An exposed tryptophan, patches of aliphatic side chains, charges of both signs and open backbone groups all shared this site on the bleomycin resistance protein from Sulfitobacter. The chemical problem for a nanobody was to cover the greasy surface while finding partners for the polar groups beside it. All structures and binding outcomes here came from prediction, with nothing measured experimentally.

Target sequence: MTANLPSRDFQRTCDFYALLGFNVIYRDTSWLILARGTLELEFFHHPDLKPEDSWFSACIRVDDLDGLRAKWAALNLPDDPMGRPRSLTMIDDGGPIRFFALIDRDGSLLRCMGNEGT

Starting nanobody: QVQLQESGGGLVQAGGSLRLSCAASGRTYILDTIGWFRQAPGKEREFVAAIGMLRDIIKYVDSVKGRFTISRDNSKNTVYLEMNSLKPEDTAVYYCGAAEEIPGDPTYAREYDYWGQGTQVTVSS

The predicted pose of the binder on its target:
């Protein structure tokens, strides 16, 4: 499933997501598609976006949730004060599914969940 | 499965205040957004306010800005709507809705997956 997220500046989006292991698989002036293995994120140009007012989000399912969180937590990512709880905090509450969230530079929320049974 | 329960409605004089609560239970960790909507007799359900559950974002409809305040208490899985300076035009059944994912605009009721039963707010002149 491909998410459709805003980007104020495609190059800045590419740079941030490259740290997370995403590569460009398509880019023109209106659209950007990044991939990391089977994960795909699609972005549209939104230069007037205020990150603090973004309501956009995506849900990402992975087989190795702890491994992904650990890999991303080892990076020196920019802080984002908007996450509650803070980005990359594992939430293990109220069910069989654990997850963490990451807020990107444009204010979009990535909710990362394990596949059921993993 | 998420259940929502509104409370705090009632009858109040114009200029008065009420505080509505939306208590969420069940698989609440899947929720991205909780919003308040209202429906007056003969009208469509309209957006009032929304709050993000995993980030600090809030939106109000213009007609309530400065009078209504939305907030959340994550320890209680509860969202509040504090309504001040109430007007007869605010009379409606108030519903809370919850969404697992919003595609960019929290003002559309069709984007919300779960709904409470509503609480009546009546503002007399």
């Amino acid at each position: 499933m491909t998410a459709n997220l805003p980007s104020r500046d495609f190059q800045r989006t590419c740079d941030f997501y490259a740290l997370l292991g995403f590569n460009v698989i398509y880019r023109d002036t209106s659209w950007l598609i990044l991939a990391r293995g089977t994960l795909e994120l699609e972005f549209f140009h939104h230069p007037d976006l205020k990150p603090e007012d973004s309501w956009f989000s995506a849900c990402i399912r992975v087989d190795d949730l702890d491994g992904l969180r650990a890999k991303w937590a080892a990076l020196n990512l920019p802080d984002d004060p908007m996450g509650r709880p803070r980005s990359l905090t594992m939430i293990d509450d109220g069910g069989p599914i654990r997850f963490f969230a990451l807020i990107d530079r444009d204010g979009s929320l990535l909710r990362c969940m394990g596949n059921e049974g993993t | 499965q998420v259940q929502l329960q509104e409370s705090g409605g009632g009858l109040v004089q114009a200029g008065g205040s009420l505080r509505l609560s939306c208590a969420a239970s069940g698989r609440t960790y899947i929720l991205d957004t909780i919003g308040w909507f209202r429906q007056a007799p003969g009208k469509e359900r309209e957006f009032v306010a929304a709050i993000g559950m995993l980030r600090d974002i809030i939106k109000y409809v213009d007609s309530v800005k400065g009078r209504f305040t939305i907030s959340r208490d994550n320890s209680k899985n509860t969202v509040y709507l504090e309504m001040n300076s109430l007007k007869p035009e605010d009379t409606a059944v108030y519903y809370c809705g919850a969404a697992e994912e919003i595609p960019g605009d929290p003002t559309y009721a069709r984007e919300y997956d779960y709904w409470g039963q509503g609480t009546q707010v009546t503002v007399s002149s």

Numbering ran sequentially along each chain, not by an antibody scheme. All mutations were in the binder, each mutant being built on and compared with the best design so far.

## Mutant 1: CDR1

Y29F left predicted binding about the same. The tyrosine had rested against target I97 and F99, and phenylalanine kept both while reaching I91 and D93. Binder R55 lost its hydrogen bond to the target W55 backbone. The hydroxyl seemed dispensable, and the starting design stayed.

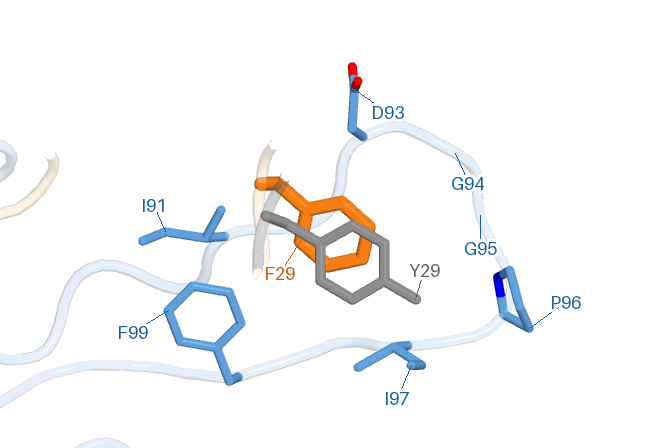
Y29F near target I91, D93, I97 and F99, with the old side chain gray, the new one orange and the target blue. Each close-up shows one of several predicted models, with close polar atoms joined by dashes; the discussion ignores those that don't recur across predictions.

## Mutant 2: CDR1

R27T made no appreciable difference to predicted affinity and was not kept. Neither arginine nor threonine held a lasting contact with the target, so there was probably little to lose.

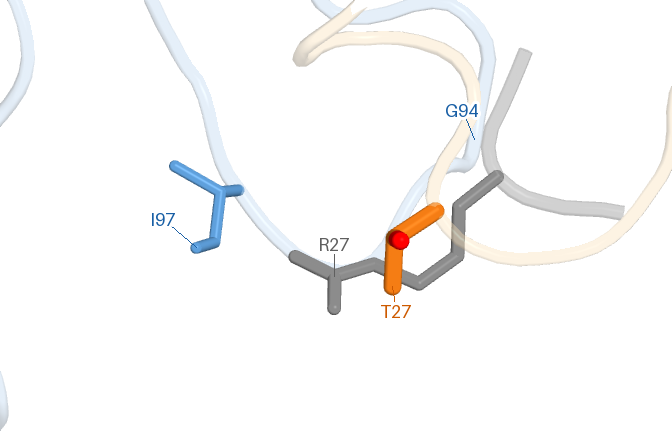
R27T with target G94 and I97.

## Mutant 3: CDR2 and CDR3

A50N+G104Y was strongly disfavored by the calculation. Binder A50 had sat against target W55, while G104 only grazed W55 and F56. The mutant could not be placed reliably. Crowding around the tryptophan was plausible, but neither mutation could be blamed individually.

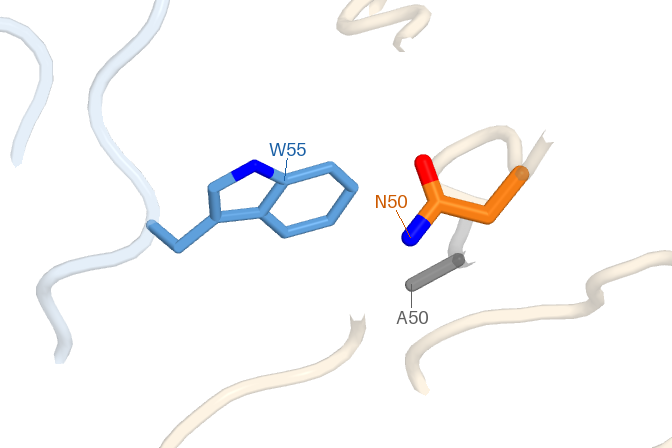
A50N beside target W55.

## Mutant 4: CDR1

With Y29T, predicted affinity rose. Threonine gave up the ring's contacts with target I97 and F99, settled against I91 and D93, and hydrogen-bonded to D93. Binder R27 also came to lie against target P96. A short hydroxyl side chain apparently suited the carboxylate better than an aromatic ring did. This became the best design so far.

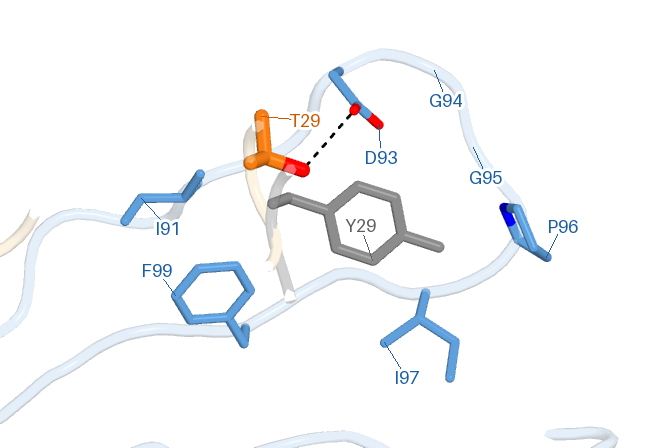
Y29T among target I91, D93, I97 and F99.

## Mutant 5: CDR1

D32N was expected neither to help nor to hurt. Aspartate had only brushed target S57 and L109, whereas asparagine hydrogen-bonded to S57, as did binder E101. The new bonds may have merely replaced bonds to water, and the mutation was dropped.

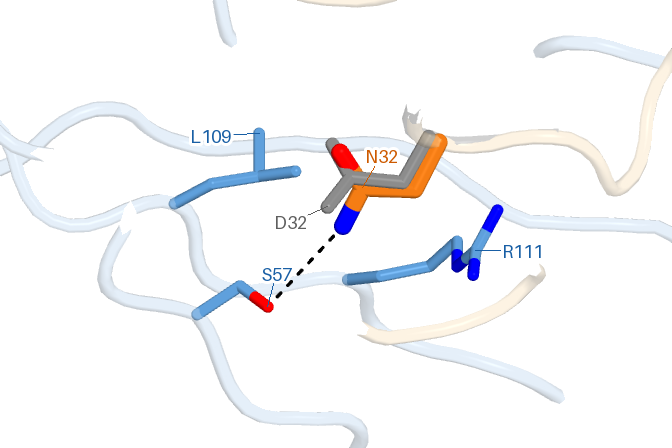
D32N near target S57, L109 and R111.

## Mutant 6: CDR2

R55K+I57V+I58T gave stronger predicted binding. Binder R55 had bonded to the backbone of target S54, F56 and G107 and leaned on W55, I103 and L109. Lysine bonded to the backbone of P51, S54 and G107 and lay along M82, I103 and G107. Binder V57 kept the isoleucine's contact with target W55 and added D53, while position 58 remained marginal.

The compact ammonium group may have fitted the backbone carbonyls better, though no mutation was isolated. All three were carried forward.

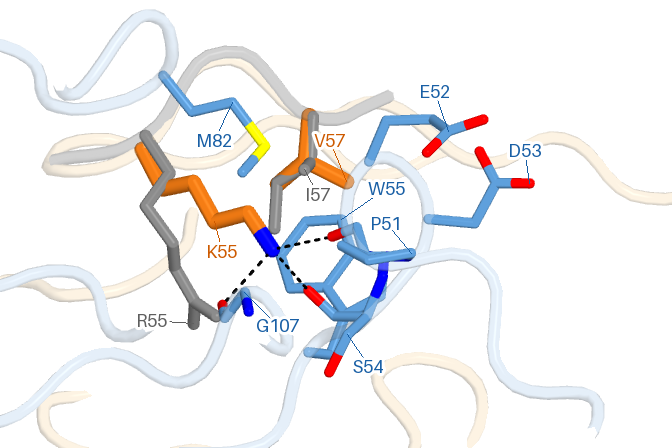
R55K and I57V with target P51, D53, S54, W55, M82 and G107.

## Mutant 7: CDR1 and CDR3

I30P+P103G+G104D weakened predicted binding. The backbone of binder I30 had hydrogen-bonded to target R111; proline touched F99 instead, and binder T29 lost its hold on target D93. In CDR3, G103 stayed peripheral, D104 met target F56, and E101 gained a salt bridge to target R111. The lost CDR1 bonds may have outweighed these gains.

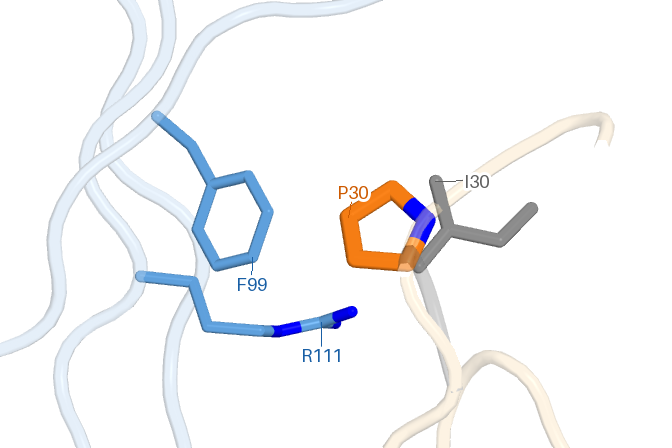
I30P near target F99 and R111.

## Mutant 8: CDR3

Predicted affinity held steady with I102M. Methionine extended the isoleucine's contact with target W55 to S57 and L109, and binder P103 reached W55 too. However, binder I30 and L54 lost their contacts with target R111. Gains and losses seemed to cancel, so isoleucine stayed.

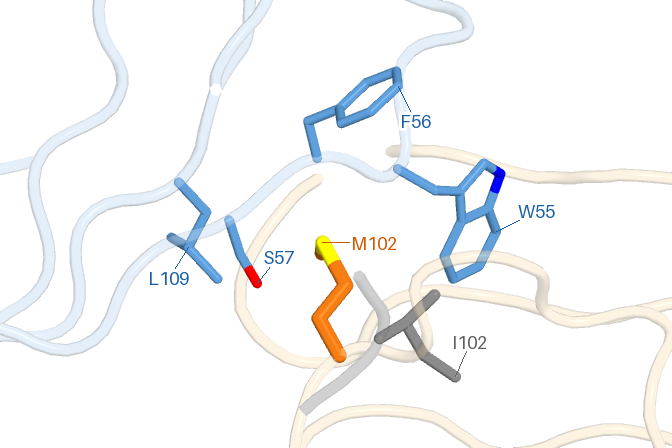
I102M with target W55, F56, S57 and L109.

## Mutant 9: CDR1

T29F was disfavored by the calculation. The ring covered target D93, I97 and F99 but could not supply the threonine's hydrogen bond to D93. Together with the earlier mutants at this position, this suggested that the small polar partner mattered more than aromatic coverage.

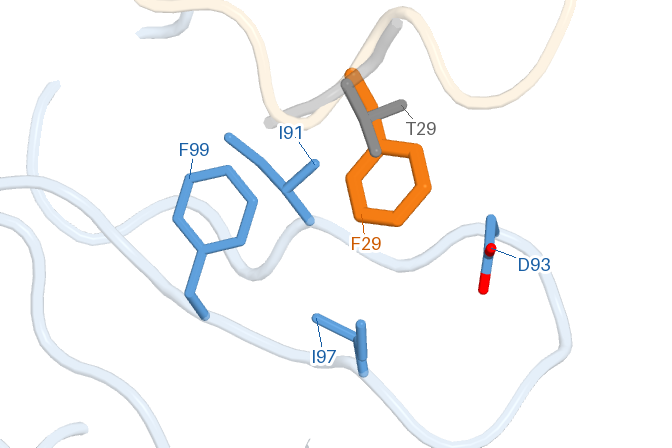
T29F among target I91, D93, I97 and F99.

## Mutant 10: CDR1 and CDR3

I30N+P106I was expected to help. Where isoleucine had bonded to target R111 through its backbone, N30 hydrogen-bonded to R111 and also touched I97. Binder I106 lay against target W55, as proline had. Binder L54 and E100 lost contacts with R111, and framework R72 moved against target R84, an uneasy pairing of like charges.

An amide suits an arginine, and isoleucine might cover an indole better, but the credit could not be divided. Both mutations entered the best design so far.

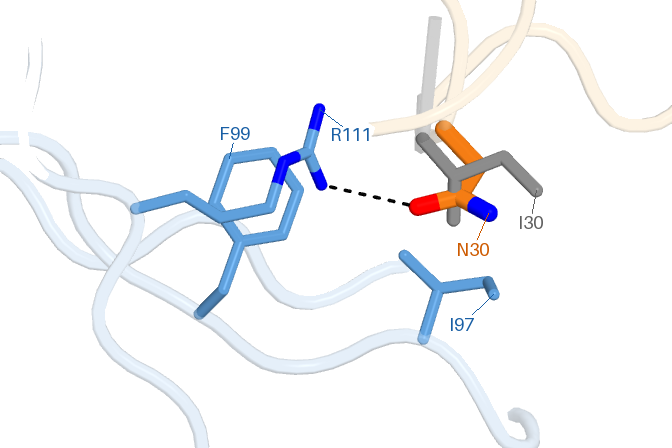
I30N with target I97, F99 and R111.

## Mutant 11: CDR2 and CDR3

Predicted affinity fell with G52S+D56P+I102M. Binder D56 had made a salt bridge to target R84 and a backbone hydrogen bond to M82. Proline, lacking both charge and an amide hydrogen, kept only a nonpolar contact with M82, and binder K55 lost its bond to target P51.

Serine drew closer to target W55 than glycine had, and methionine added S57, A58 and C59 to the existing R111 contact. Since I102M had earlier been neutral, the proline was the likeliest, though unproven, cause.

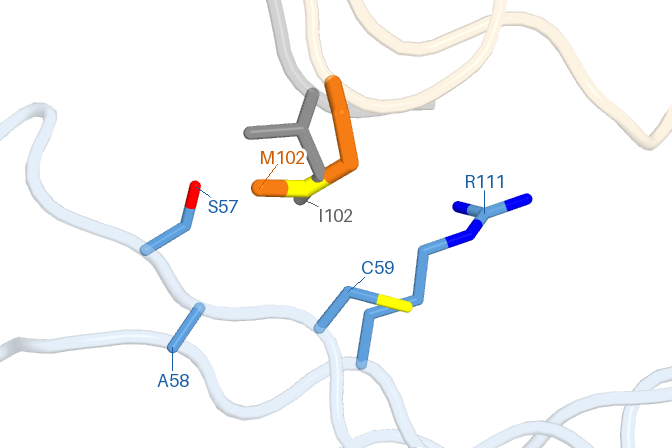
I102M with target S57, A58, C59 and R111.

## Mutant 12: CDR3

P103G+G104D made predicted binding much weaker. Neither position had a persistent target contact before or after, so the contacts did not explain it. Removing a rigid proline and a flexible glycine might have changed the loop's shape.

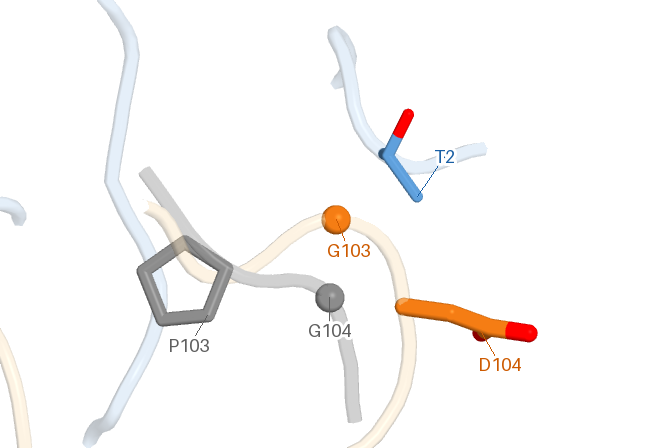
P103G and G104D with target T2, the old binder laid onto the new pose.

## Mutant 13: CDR1, CDR2 and CDR3

T33D+D56E+I102P was expected to hurt. Glutamate preserved the aspartate's salt bridge to target R84 and backbone bond to M82, though it no longer nestled against M82. Binder D33 still met target W55, now setting a charge beside the indole. Proline lost the isoleucine's contact with target R111 and only skimmed S57. Any of these changes could have contributed.

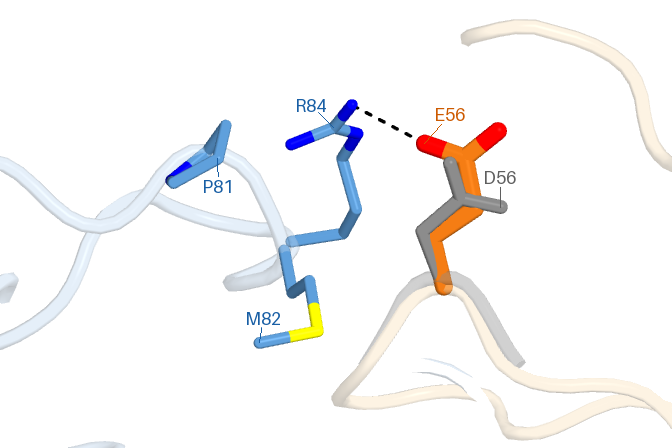
D56E near target P81, M82 and R84.

## Mutant 14: CDR1 and CDR2

Predicted affinity dropped sharply with R27W+A50F+D56N, and no trustworthy complex emerged. Binder R27 had by then formed a salt bridge with target D93, as D56 had with R84, and neither replacement carried a charge. Phenylalanine also added bulk where alanine had met target W55. These were possible causes only.

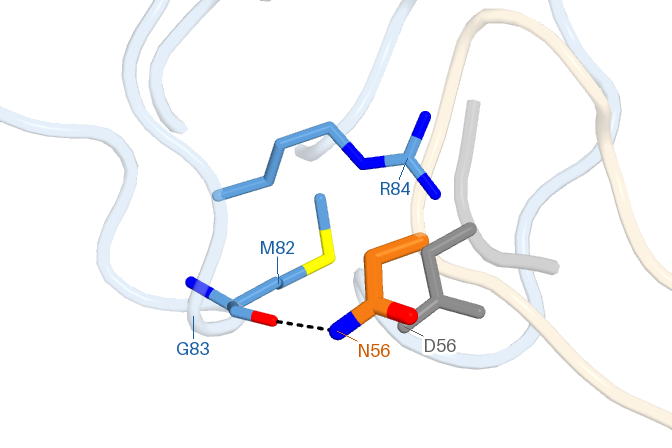
D56N near target M82, G83 and R84.

## Mutant 15: CDR1, CDR2 and CDR3

The calculation heavily disfavored N30I+A50L+E101L. Isoleucine lost the asparagine's contacts with target I97 and R111, only grazing D93 and F99. Binder L101 also let go of R111, although L54 regained contact with it. Binder L50 still touched target W55. Stripping polar partners from the arginine probably cost something, as might the bulk at position 50.

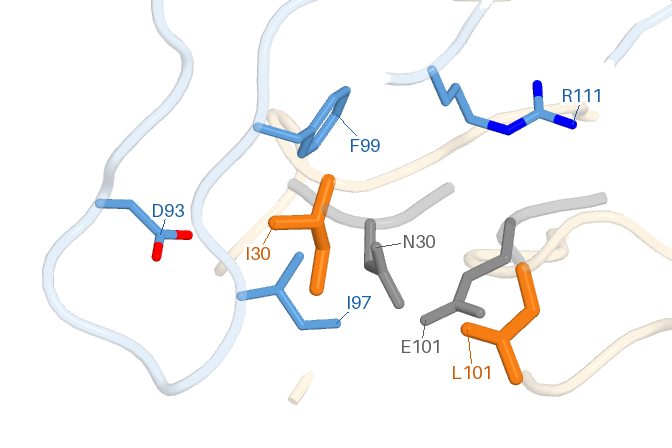
N30I and E101L with target D93, I97, F99 and R111.

## Mutant 16: CDR1 and CDR2

T33W+L54Y+V57R led to far weaker predicted binding, with no dependable placement on the target. Binder T33 had touched target W55, V57 had touched D53 and W55, and L54 had fitted against F99 and L109 while bonding backbone to backbone with R84. Enlarging all three may have overfilled the interface.

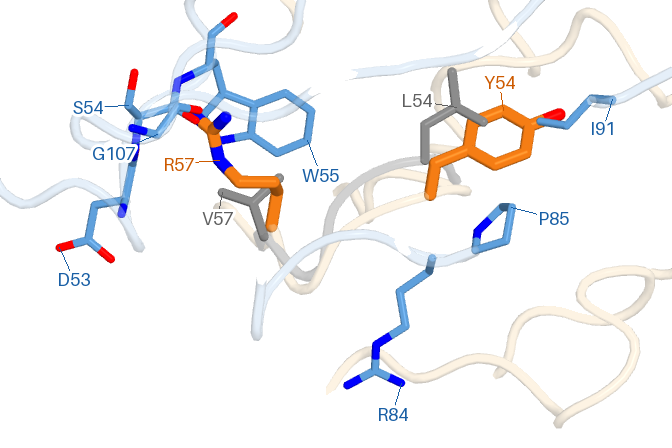
L54Y and V57R, laid onto the earlier design's pose, with target D53, W55, R84 and P85.

## What the predictions favored

The best design overall was mutant 10, carrying Y29T+I30N+R55K+I57V+I58T+P106I. Its predicted binding was much stronger than the starting nanobody's, and its interface was modelled with confidence.

Final nanobody: QVQLQESGGGLVQAGGSLRLSCAASGRTTNLDTIGWFRQAPGKEREFVAAIGMLKDVTKYVDSVKGRFTISRDNSKNTVYLEMNSLKPEDTAVYYCGAAEEIPGDITYAREYDYWGQGTQVTVSS

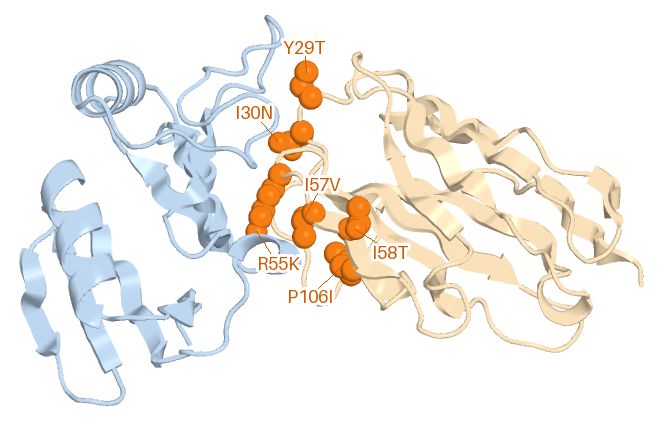
The final complex, with the target pale blue, the binder pale orange and side chains differing from the start as orange spheres.

The predictions favored surrounding target W55 with modest, uncharged side chains at binder T33, A50, V57 and I106, alongside the chain of K59. Binder L54 supplied aliphatic cover for target F99 and L109, and K55 offered a positive group to backbone carbonyls. The target's charges were met by polar partners: binder T29 and R27 for D93, D56 for R84, and N30 for R111, with E101 and I102 alongside.

The clearest single preference was for threonine over an aromatic ring at binder position 29. On evidence from combined mutations, the predictions argued against enlarging positions 33, 50, 54 and 57, placing proline at 30, 56 or 102, removing the partners of the target's charges, and replacing the P103 and G104 pair in CDR3.